Interviewer: The surface this nanobody covers is a patch of helices and loops on D,D-heptose 1,7-bisphosphate phosphatase from Bacteroidota.

The target is: MLKYNEDWTLFLDRDGVINKRLPGRYVGDIEEFEFLFNVPNAIAKFSQIFGQIIVITNQQGVGKKLMTEEQLGAVHQHMYEKVEMAGGQIDAVYFCPDLKTDANPCRKPSPIMGLWAQRDFPKINFKKSIMVGDSLSDILFGKALKMETVLVETNREEMKAVLEMEKNERNFQVDRKVSGLWELAELIENEF

The starting binder is: EVQLVESGGGLVKPGGSLRLSCAASGFAVSKNLMAWFRQAPGKEREFVSAIVSDGDTHYADSVKGRFTISRDNAKNSLYLQMNSLRAEDTAVYYCAAIIPIRPGKYQSYWGQGTLVTVSS

Predicted structure:
Amino acid sequence: MLKYNEDWTLFLDRDGVINKRLPGRYVGDIEEFEFLFNVPNAIAKFSQIFGQIIVITNQQGVGKKLMTEEQLGAVHQHMYEKVEMAGGQIDAVYFCPDLKTDANPCRKPSPIMGLWAQRDFPKINFKKSIMVGDSLSDILFGKALKMETVLVETNREEMKAVLEMEKNERNFQVDRKVSGLWELAELIENEF
Amino acid sequence: EVQLVESGGGLVKPGGSLRLSCAASGFAVSKNLMAWFRQAPGKEREFVSAIVSDGDTHYADSVKGRFTISRDNAKNSLYLQMNSLRAEDTAVYYCAAIIPIRPGKYQSYWGQGTLVTVSS
């Protein structure tokens, strides 16, 4: 039996993992949403392996009033539809509209969005879960819940932050580093 | 009306203990995600501990083994037992409730905070 199966949950960041980040701004409508390389097909492969696929995303643009929750919902509906057309499934999206300076508890690295997901999906076992993100906050989120962690190397400044943490903290290590979800899907498929 | 009132903060020497309380009204502590956060001077508010409705507990690495979150459903209260306190634990501690309002949407509520100072 291979390590990953339907007992496992895949947690995905959105920006820099599923879709291309916009320099200096936020994805606020469908025309601005561009999948990274072969992501819908990667998610289709993950859907055949993992019991749940959950998106966990900080969306400060909502807190800054640069987009509405309705606009964000349209972007997520578009994401769902394109993933479904490829044969994949995203089971839920949790987003945090909070500003970095807000007192709201949900913004990663806080584990609260993961705990929300577990309330809605009681079969989630965090020790049988993977957090895939492109930032230090994603890795810290995953580690706070004792998940396996995967860094997607799409953000140079975040890569530097993670590397610095690995150098300075003996017990902090990212479990995998990949160029994107397609590479991760190929790696897992070869182990399957 | 949802209300959270923290108490039990104070001045304590390194190595000492404090127990924080959070009295809740307007909702059931037992049915919701409850958490402690803290904010040290000049720093962002950070996660400390949570207890979910089924009773499972979660802790930040910096406090694991020293702090224990608990609740008393009959008193509708949340607690944080803080042992082996260190100077870096100095902060305002906030009780938080995360209450579902519809599928996929949650409302967060905060208390006013209680100050914990760990100093010689």

How do they meet?

Designer: Every structure and binding effect here is computed, not measured. The binder's CDR loops surround the target helix carrying I112, L115, W116, R119 and D120, while its framework reaches the target loop around P105. Numbering is sequential along each chain, not an antibody scheme. Each round modifies the parent, the best design so far.

Interviewer: What are R102→G and S108→K, in CDR3, likely to do to binding?

Designer: Likely diminish it greatly. Binder R102 grazes target E69, while S108 hydrogen-bonds to target N104 and rests against P105. Lysine may crowd that loop, but the variant has no reliable modelled placement to confirm this.

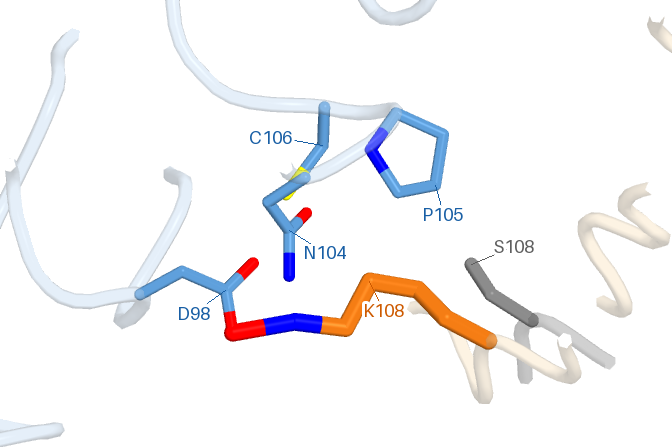
S108→K near target N104 and P105, with the old side chain gray, the new one orange and target residues blue. Throughout, dashed lines are the polar contacts of just the one model drawn; the text follows the consensus of the predictions, so the two can differ.

Interviewer: Explain what I99→L and P100→A, also in CDR3, do.

Designer: They leave predicted binding about unchanged, so the parent stays. Neither side chain at binder position 99 steadily touches the target. Alanine loses most of proline's packing on target R119, suggesting that contact contributes little.

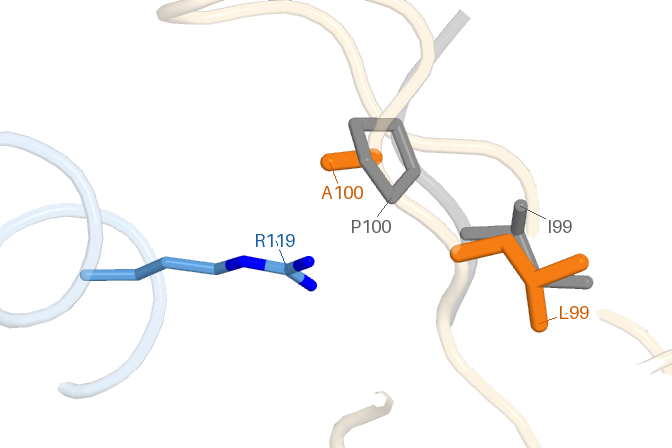
P100→A and I99→L with target R119.

Interviewer: Could H58→M in CDR2 and Y106→M in CDR3 weaken the interaction?

Designer: Yes, likely severely. Binder H58 lies against target L115 and F126, while Y106 meets target W116 and hydrogen-bonds to D120. Methionine offers neither a ring nor that bond, though no dependable complex emerges to show which loss matters.

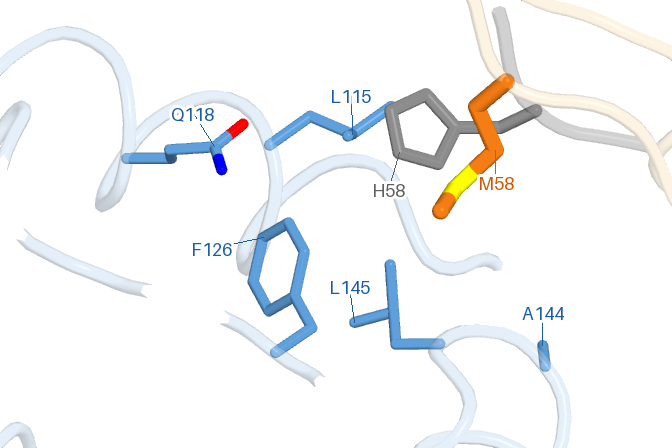
H58→M near target L115, F126 and L145.

Interviewer: What happens if we go with L33→Y in CDR1, plus Y106→M?

Designer: Predicted binding gets much weaker, again without a trustworthy placement. Binder L33 sits against target I112 and L115, where tyrosine may be too bulky, but losing binder Y106 could equally be responsible.

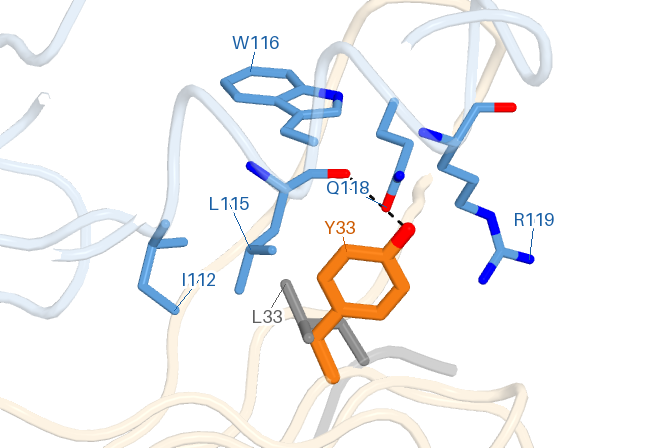
L33→Y near target I112, L115 and W116.

Interviewer: What are L33→M, V52→W, Y106→N and S108→F likely to do?

Designer: Likely diminish binding sharply. Binder V52, in CDR2, shares target L115 with binder L33. Large rings replace two small interface residues while the tyrosine ring disappears. Crowding is plausible, but the new contacts are too uncertain to read.

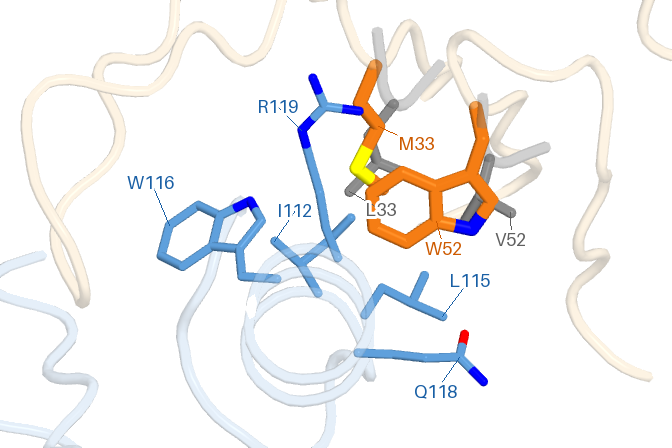
L33→M and V52→W near target I112 and L115.

Interviewer: Explain what K31→E and L33→I do in CDR1.

Designer: They greatly enhance predicted binding, and both enter the parent. Binder position 31 keeps its backbone hydrogen bond to target R119, and a negative charge may suit that arginine better. Isoleucine, branched nearer the backbone, keeps target L115 and trades I112 for W116. Either substitution could drive the gain.

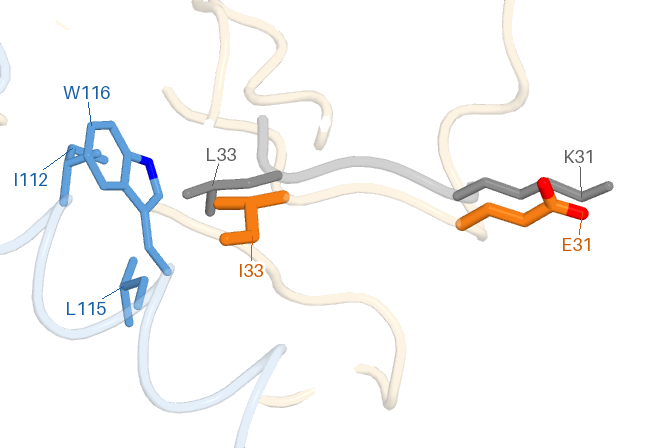
L33→I and K31→E with target I112, L115 and W116.

Interviewer: Could I33→T and K105→R weaken the interaction?

Designer: Yes, likely by a lot. In CDR3, arginine preserves lysine's salt bridge to target E69. Threonine keeps target L115 but loses W116, so reduced hydrophobic packing seems the likelier cause.

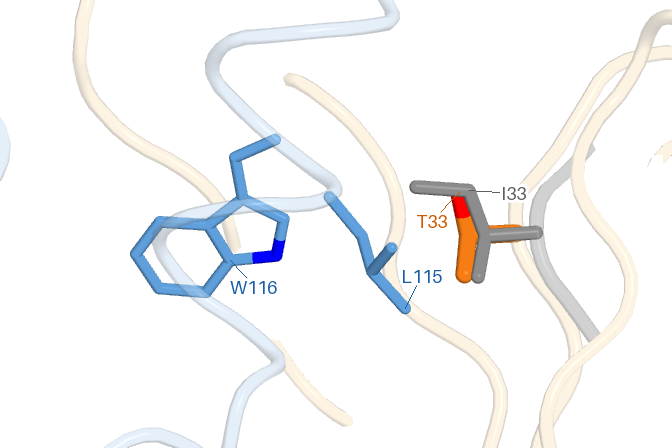
I33→T beside target L115 and W116.

Interviewer: What happens with P100→Y and Y106→H?

Designer: Nothing really; predicted binding is roughly unchanged, and neither is kept. Binder Y100 still leans on target R119. Histidine retains target W116 but loses tyrosine's hydrogen bonds, and the salt bridge to target E69 disappears. A new backbone hydrogen bond between binder G104 and target D120 may compensate.

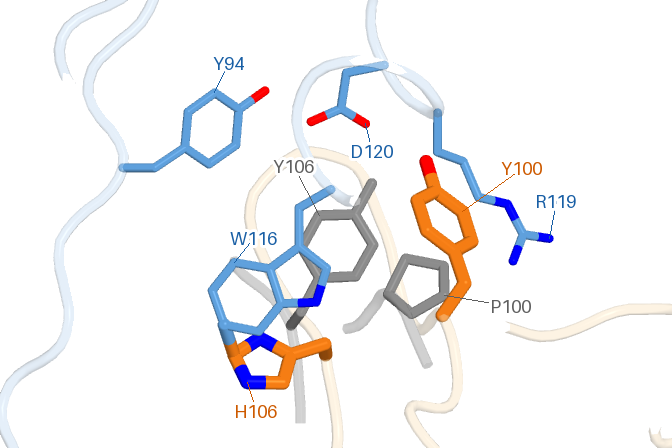
Y106→H and P100→Y near target W116, R119 and D120.

Interviewer: What are Y106→K and S108→N likely to do?

Designer: Likely diminish binding heavily, leaving no credible bound arrangement. In this parent, S108 only brushes target N104, whereas Y106 engages target W116, R119 and D120. That makes the missing tyrosine the stronger suspect.

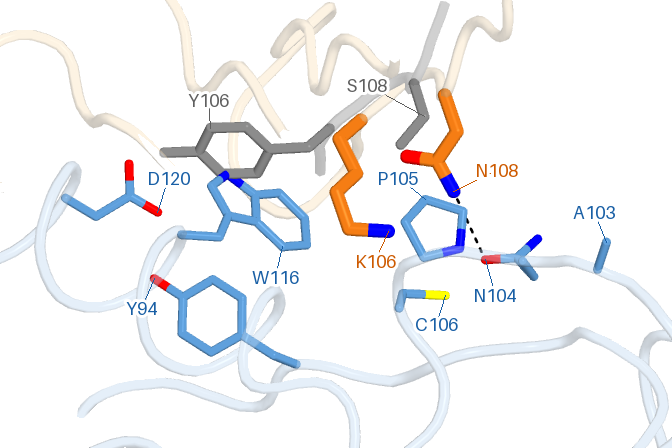
Y106→K and S108→N near target N104, W116 and D120.

Interviewer: Explain what V52→T and I98→V do.

Designer: They leave computed binding similar, and the parent stands. Threonine only skims target L115 and Q118, while valine, in CDR3, retains target I112 and W116. Both sites appear to tolerate modest changes.

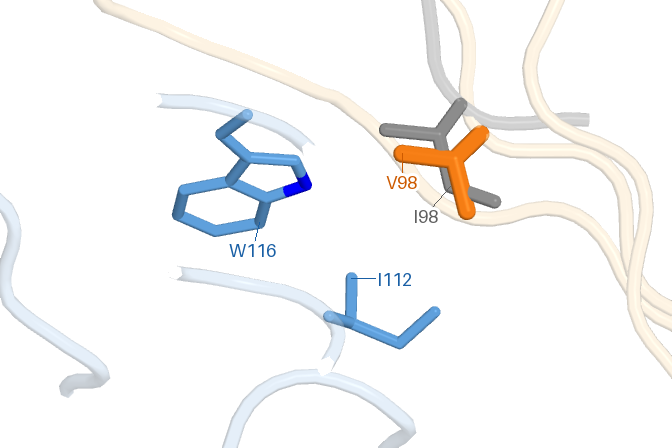
I98→V beside target I112 and W116.

Interviewer: Could E31→D, R102→Y, Y106→Q and S108→Q weaken the interaction?

Designer: Yes, a large loss is predicted. Binder D31 keeps the backbone bond to target R119, Y102 finds no steady partner, and Q108 meets target P105. Binder Q106 still touches target W116 but loses tyrosine's hydrogen bonds and its packing on R119, which may explain the drop.

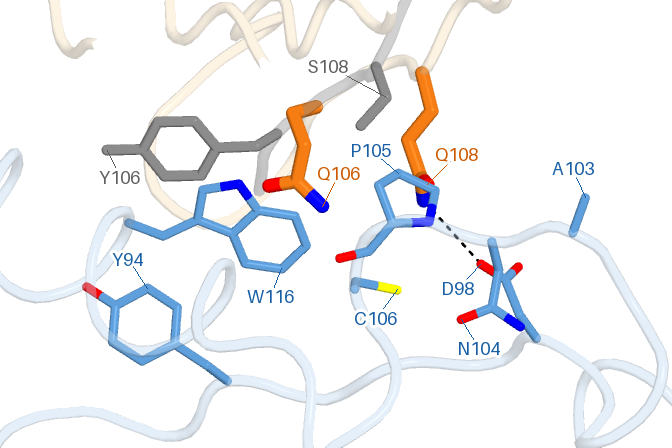
Y106→Q and S108→Q near target P105 and W116.

Interviewer: What happens if we go with A28→T, H58→Y, Q107→K and S108→Q?

Designer: Predicted binding gets weaker. Binder positions 28, in CDR1, and 107, in CDR3, make no lasting contact before or after. Tyrosine covers target L115, F126 and L145 as histidine does, and glutamine adds packing on target P105. These contacts don't explain the decline.

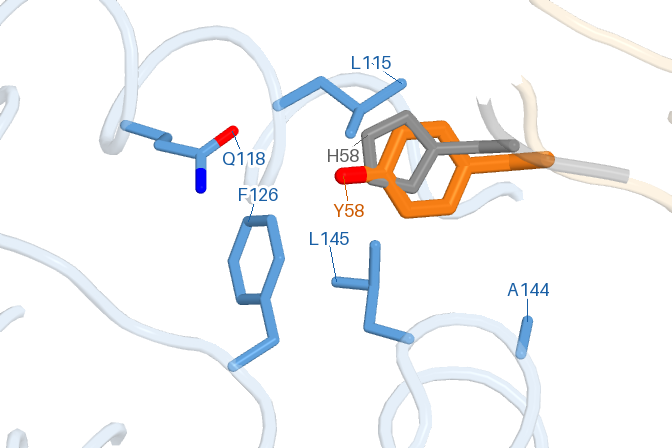
H58→Y near target L115, F126 and L145.

Interviewer: What are H58→Y and I98→S likely to do?

Designer: Likely enhance binding, and both carry forward. Tyrosine covers the same hydrophobic patch. Serine gives up target I112 but stays against W116 and adds a hydrogen bond to it; tryptophan's ring NH can partner a hydroxyl. That bond may help, though neither substitution appears alone.

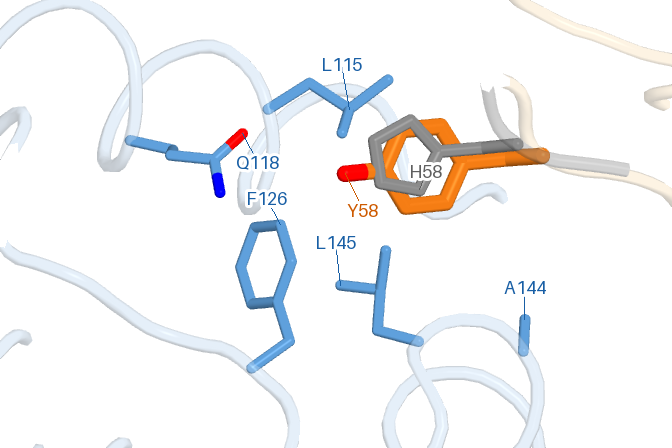
H58→Y with target L115, Q118, F126 and L145.

Interviewer: Explain what Y58→V, S98→D, P100→S and Y106→N do.

Designer: They badly impair predicted binding. Valine loses target L115 and F126, aspartate loses the hydrogen bond to target W116, and serine hardly reaches target R119. Asparagine bonds to target R119 instead of W116 and D120. Several losses probably accumulate.

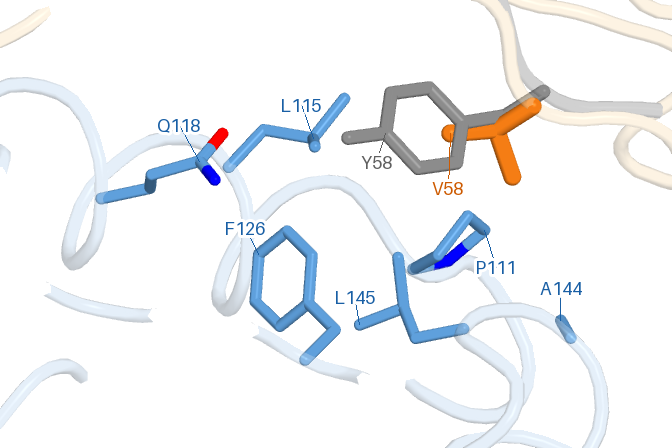
Y58→V near target L115, F126 and L145.

Interviewer: Could E31→T, I33→F and A35→P in CDR1, with G104→A in CDR3, weaken the interaction?

Designer: Yes, likely greatly. Yet contacts grow: threonine makes a backbone bond to target R119, phenylalanine also reaches that arginine, proline presses on target I112, and alanine meets target Y94. The cost may lie elsewhere, perhaps in proline straining the binder's backbone.

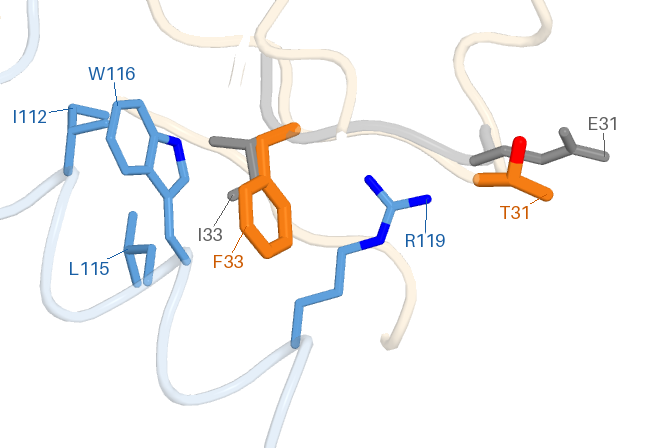
I33→F and E31→T near target L115, W116 and R119.

Interviewer: What happens with Y58→R and Y106→F?

Designer: Modelled binding gets far weaker. Arginine brings charge to a hydrophobic patch and retains only target F126. Phenylalanine preserves the ring packing and adds target Y94, but the hydrogen bonds to target W116 and D120 vanish. Either change could be costly.

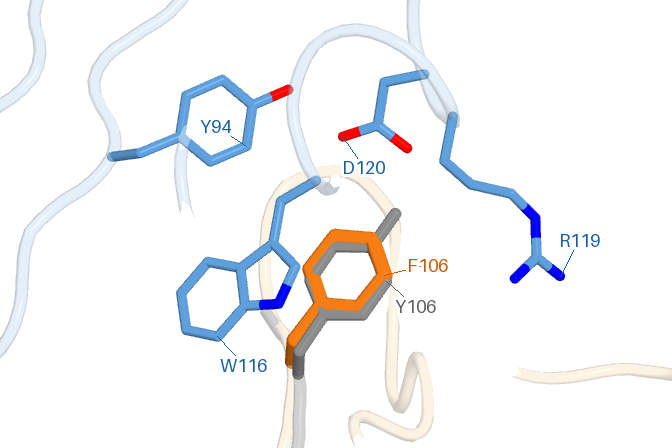
Y106→F near target Y94, W116, R119 and D120.

Interviewer: What are S98→L and K105→M likely to do?

Designer: Likely diminish binding steeply. Uncharged methionine loses the salt bridge to target E69, and leucine meets target I112 instead of W116. Binder I33 also loses its packing on that tryptophan, and Y106 its bond to the tryptophan's backbone, suggesting a wider shift.

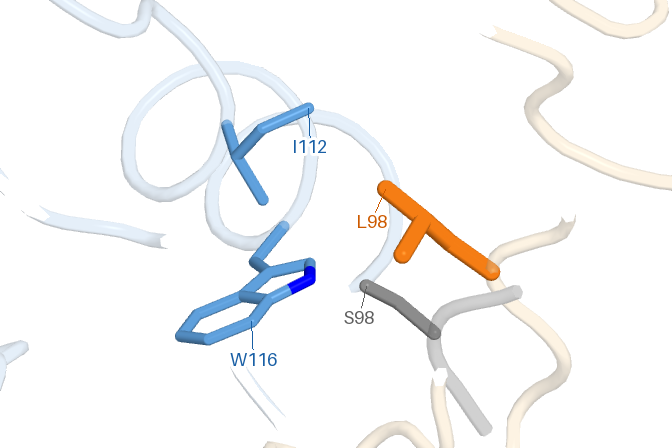
S98→L beside target I112 and W116.

Interviewer: Explain what E31→N, P103→I, G104→P and S108→Q do.

Designer: They enhance predicted binding, and all are kept. Asparagine restores the backbone bond to target R119, which the parent's glutamate only grazes. Binder positions 103 and 104 go from little or no contact to packing, isoleucine on target D120 and proline on target V93 and Y94. Glutamine extends beyond target P105 to W116 and C106, hydrogen-bonding to the latter's backbone. Proline may stiffen CDR3 helpfully, but the gain belongs to the combination.

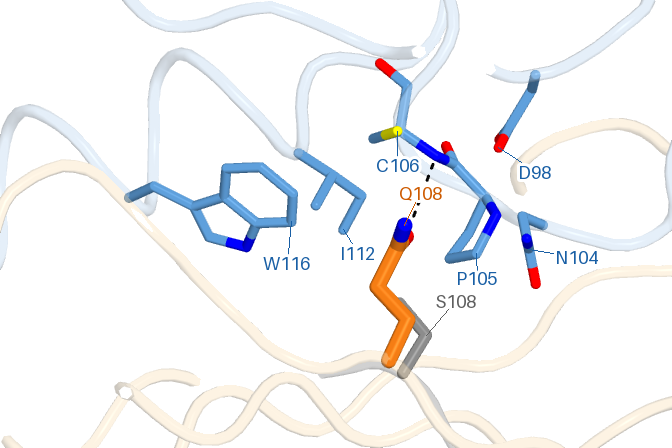
S108→Q near target P105, C106 and W116.

Interviewer: Which design is best overall?

Designer: That one, predicted to bind far better than the start, with a confidently modelled interface. It carries K31→N, L33→I, H58→Y, I98→S, P103→I, G104→P and S108→Q.

Its sequence is: EVQLVESGGGLVKPGGSLRLSCAASGFAVSNNIMAWFRQAPGKEREFVSAIVSDGDTYYADSVKGRFTISRDNAKNSLYLQMNSLRAEDTAVYYCAASIPIRIPKYQQYWGQGTLVTVSS

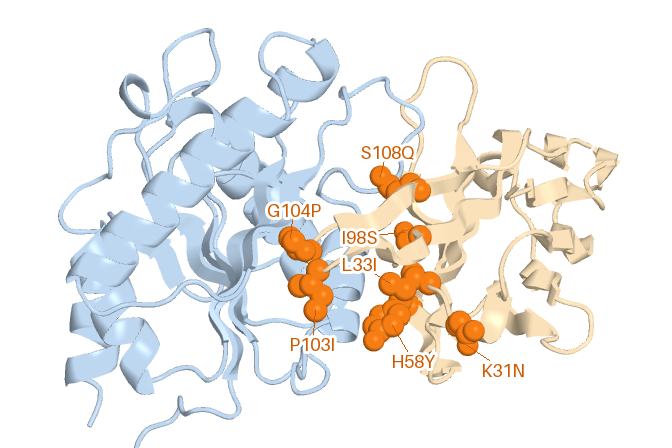
The whole final complex, target pale blue and binder pale orange, with side chains that differ from the start as orange spheres.

Interviewer: What does this target want from a binder?

Designer: The predictions favor surrounding target W116 with hydrophobic I33, small hydrogen-bonding S98, and Y106, which offers a ring and also bonds to target D120. They favor an aromatic at binder position 58 over target L115, F126 and L145, and a positive charge at binder position 105 facing target E69. Binder I103, P104 and Q108 together broaden the interface, although Q108 also appears in poorer designs. Framework F37, F47 and W110 supply aromatic packing from target A103 to I112.

With the caution that substitutions always come in groups, the predictions disfavor nonaromatic residues at binder positions 58 and 106, threonine or large rings at 33, and leucine or aspartate at 98. Extra contacts alone do not ensure better predicted binding.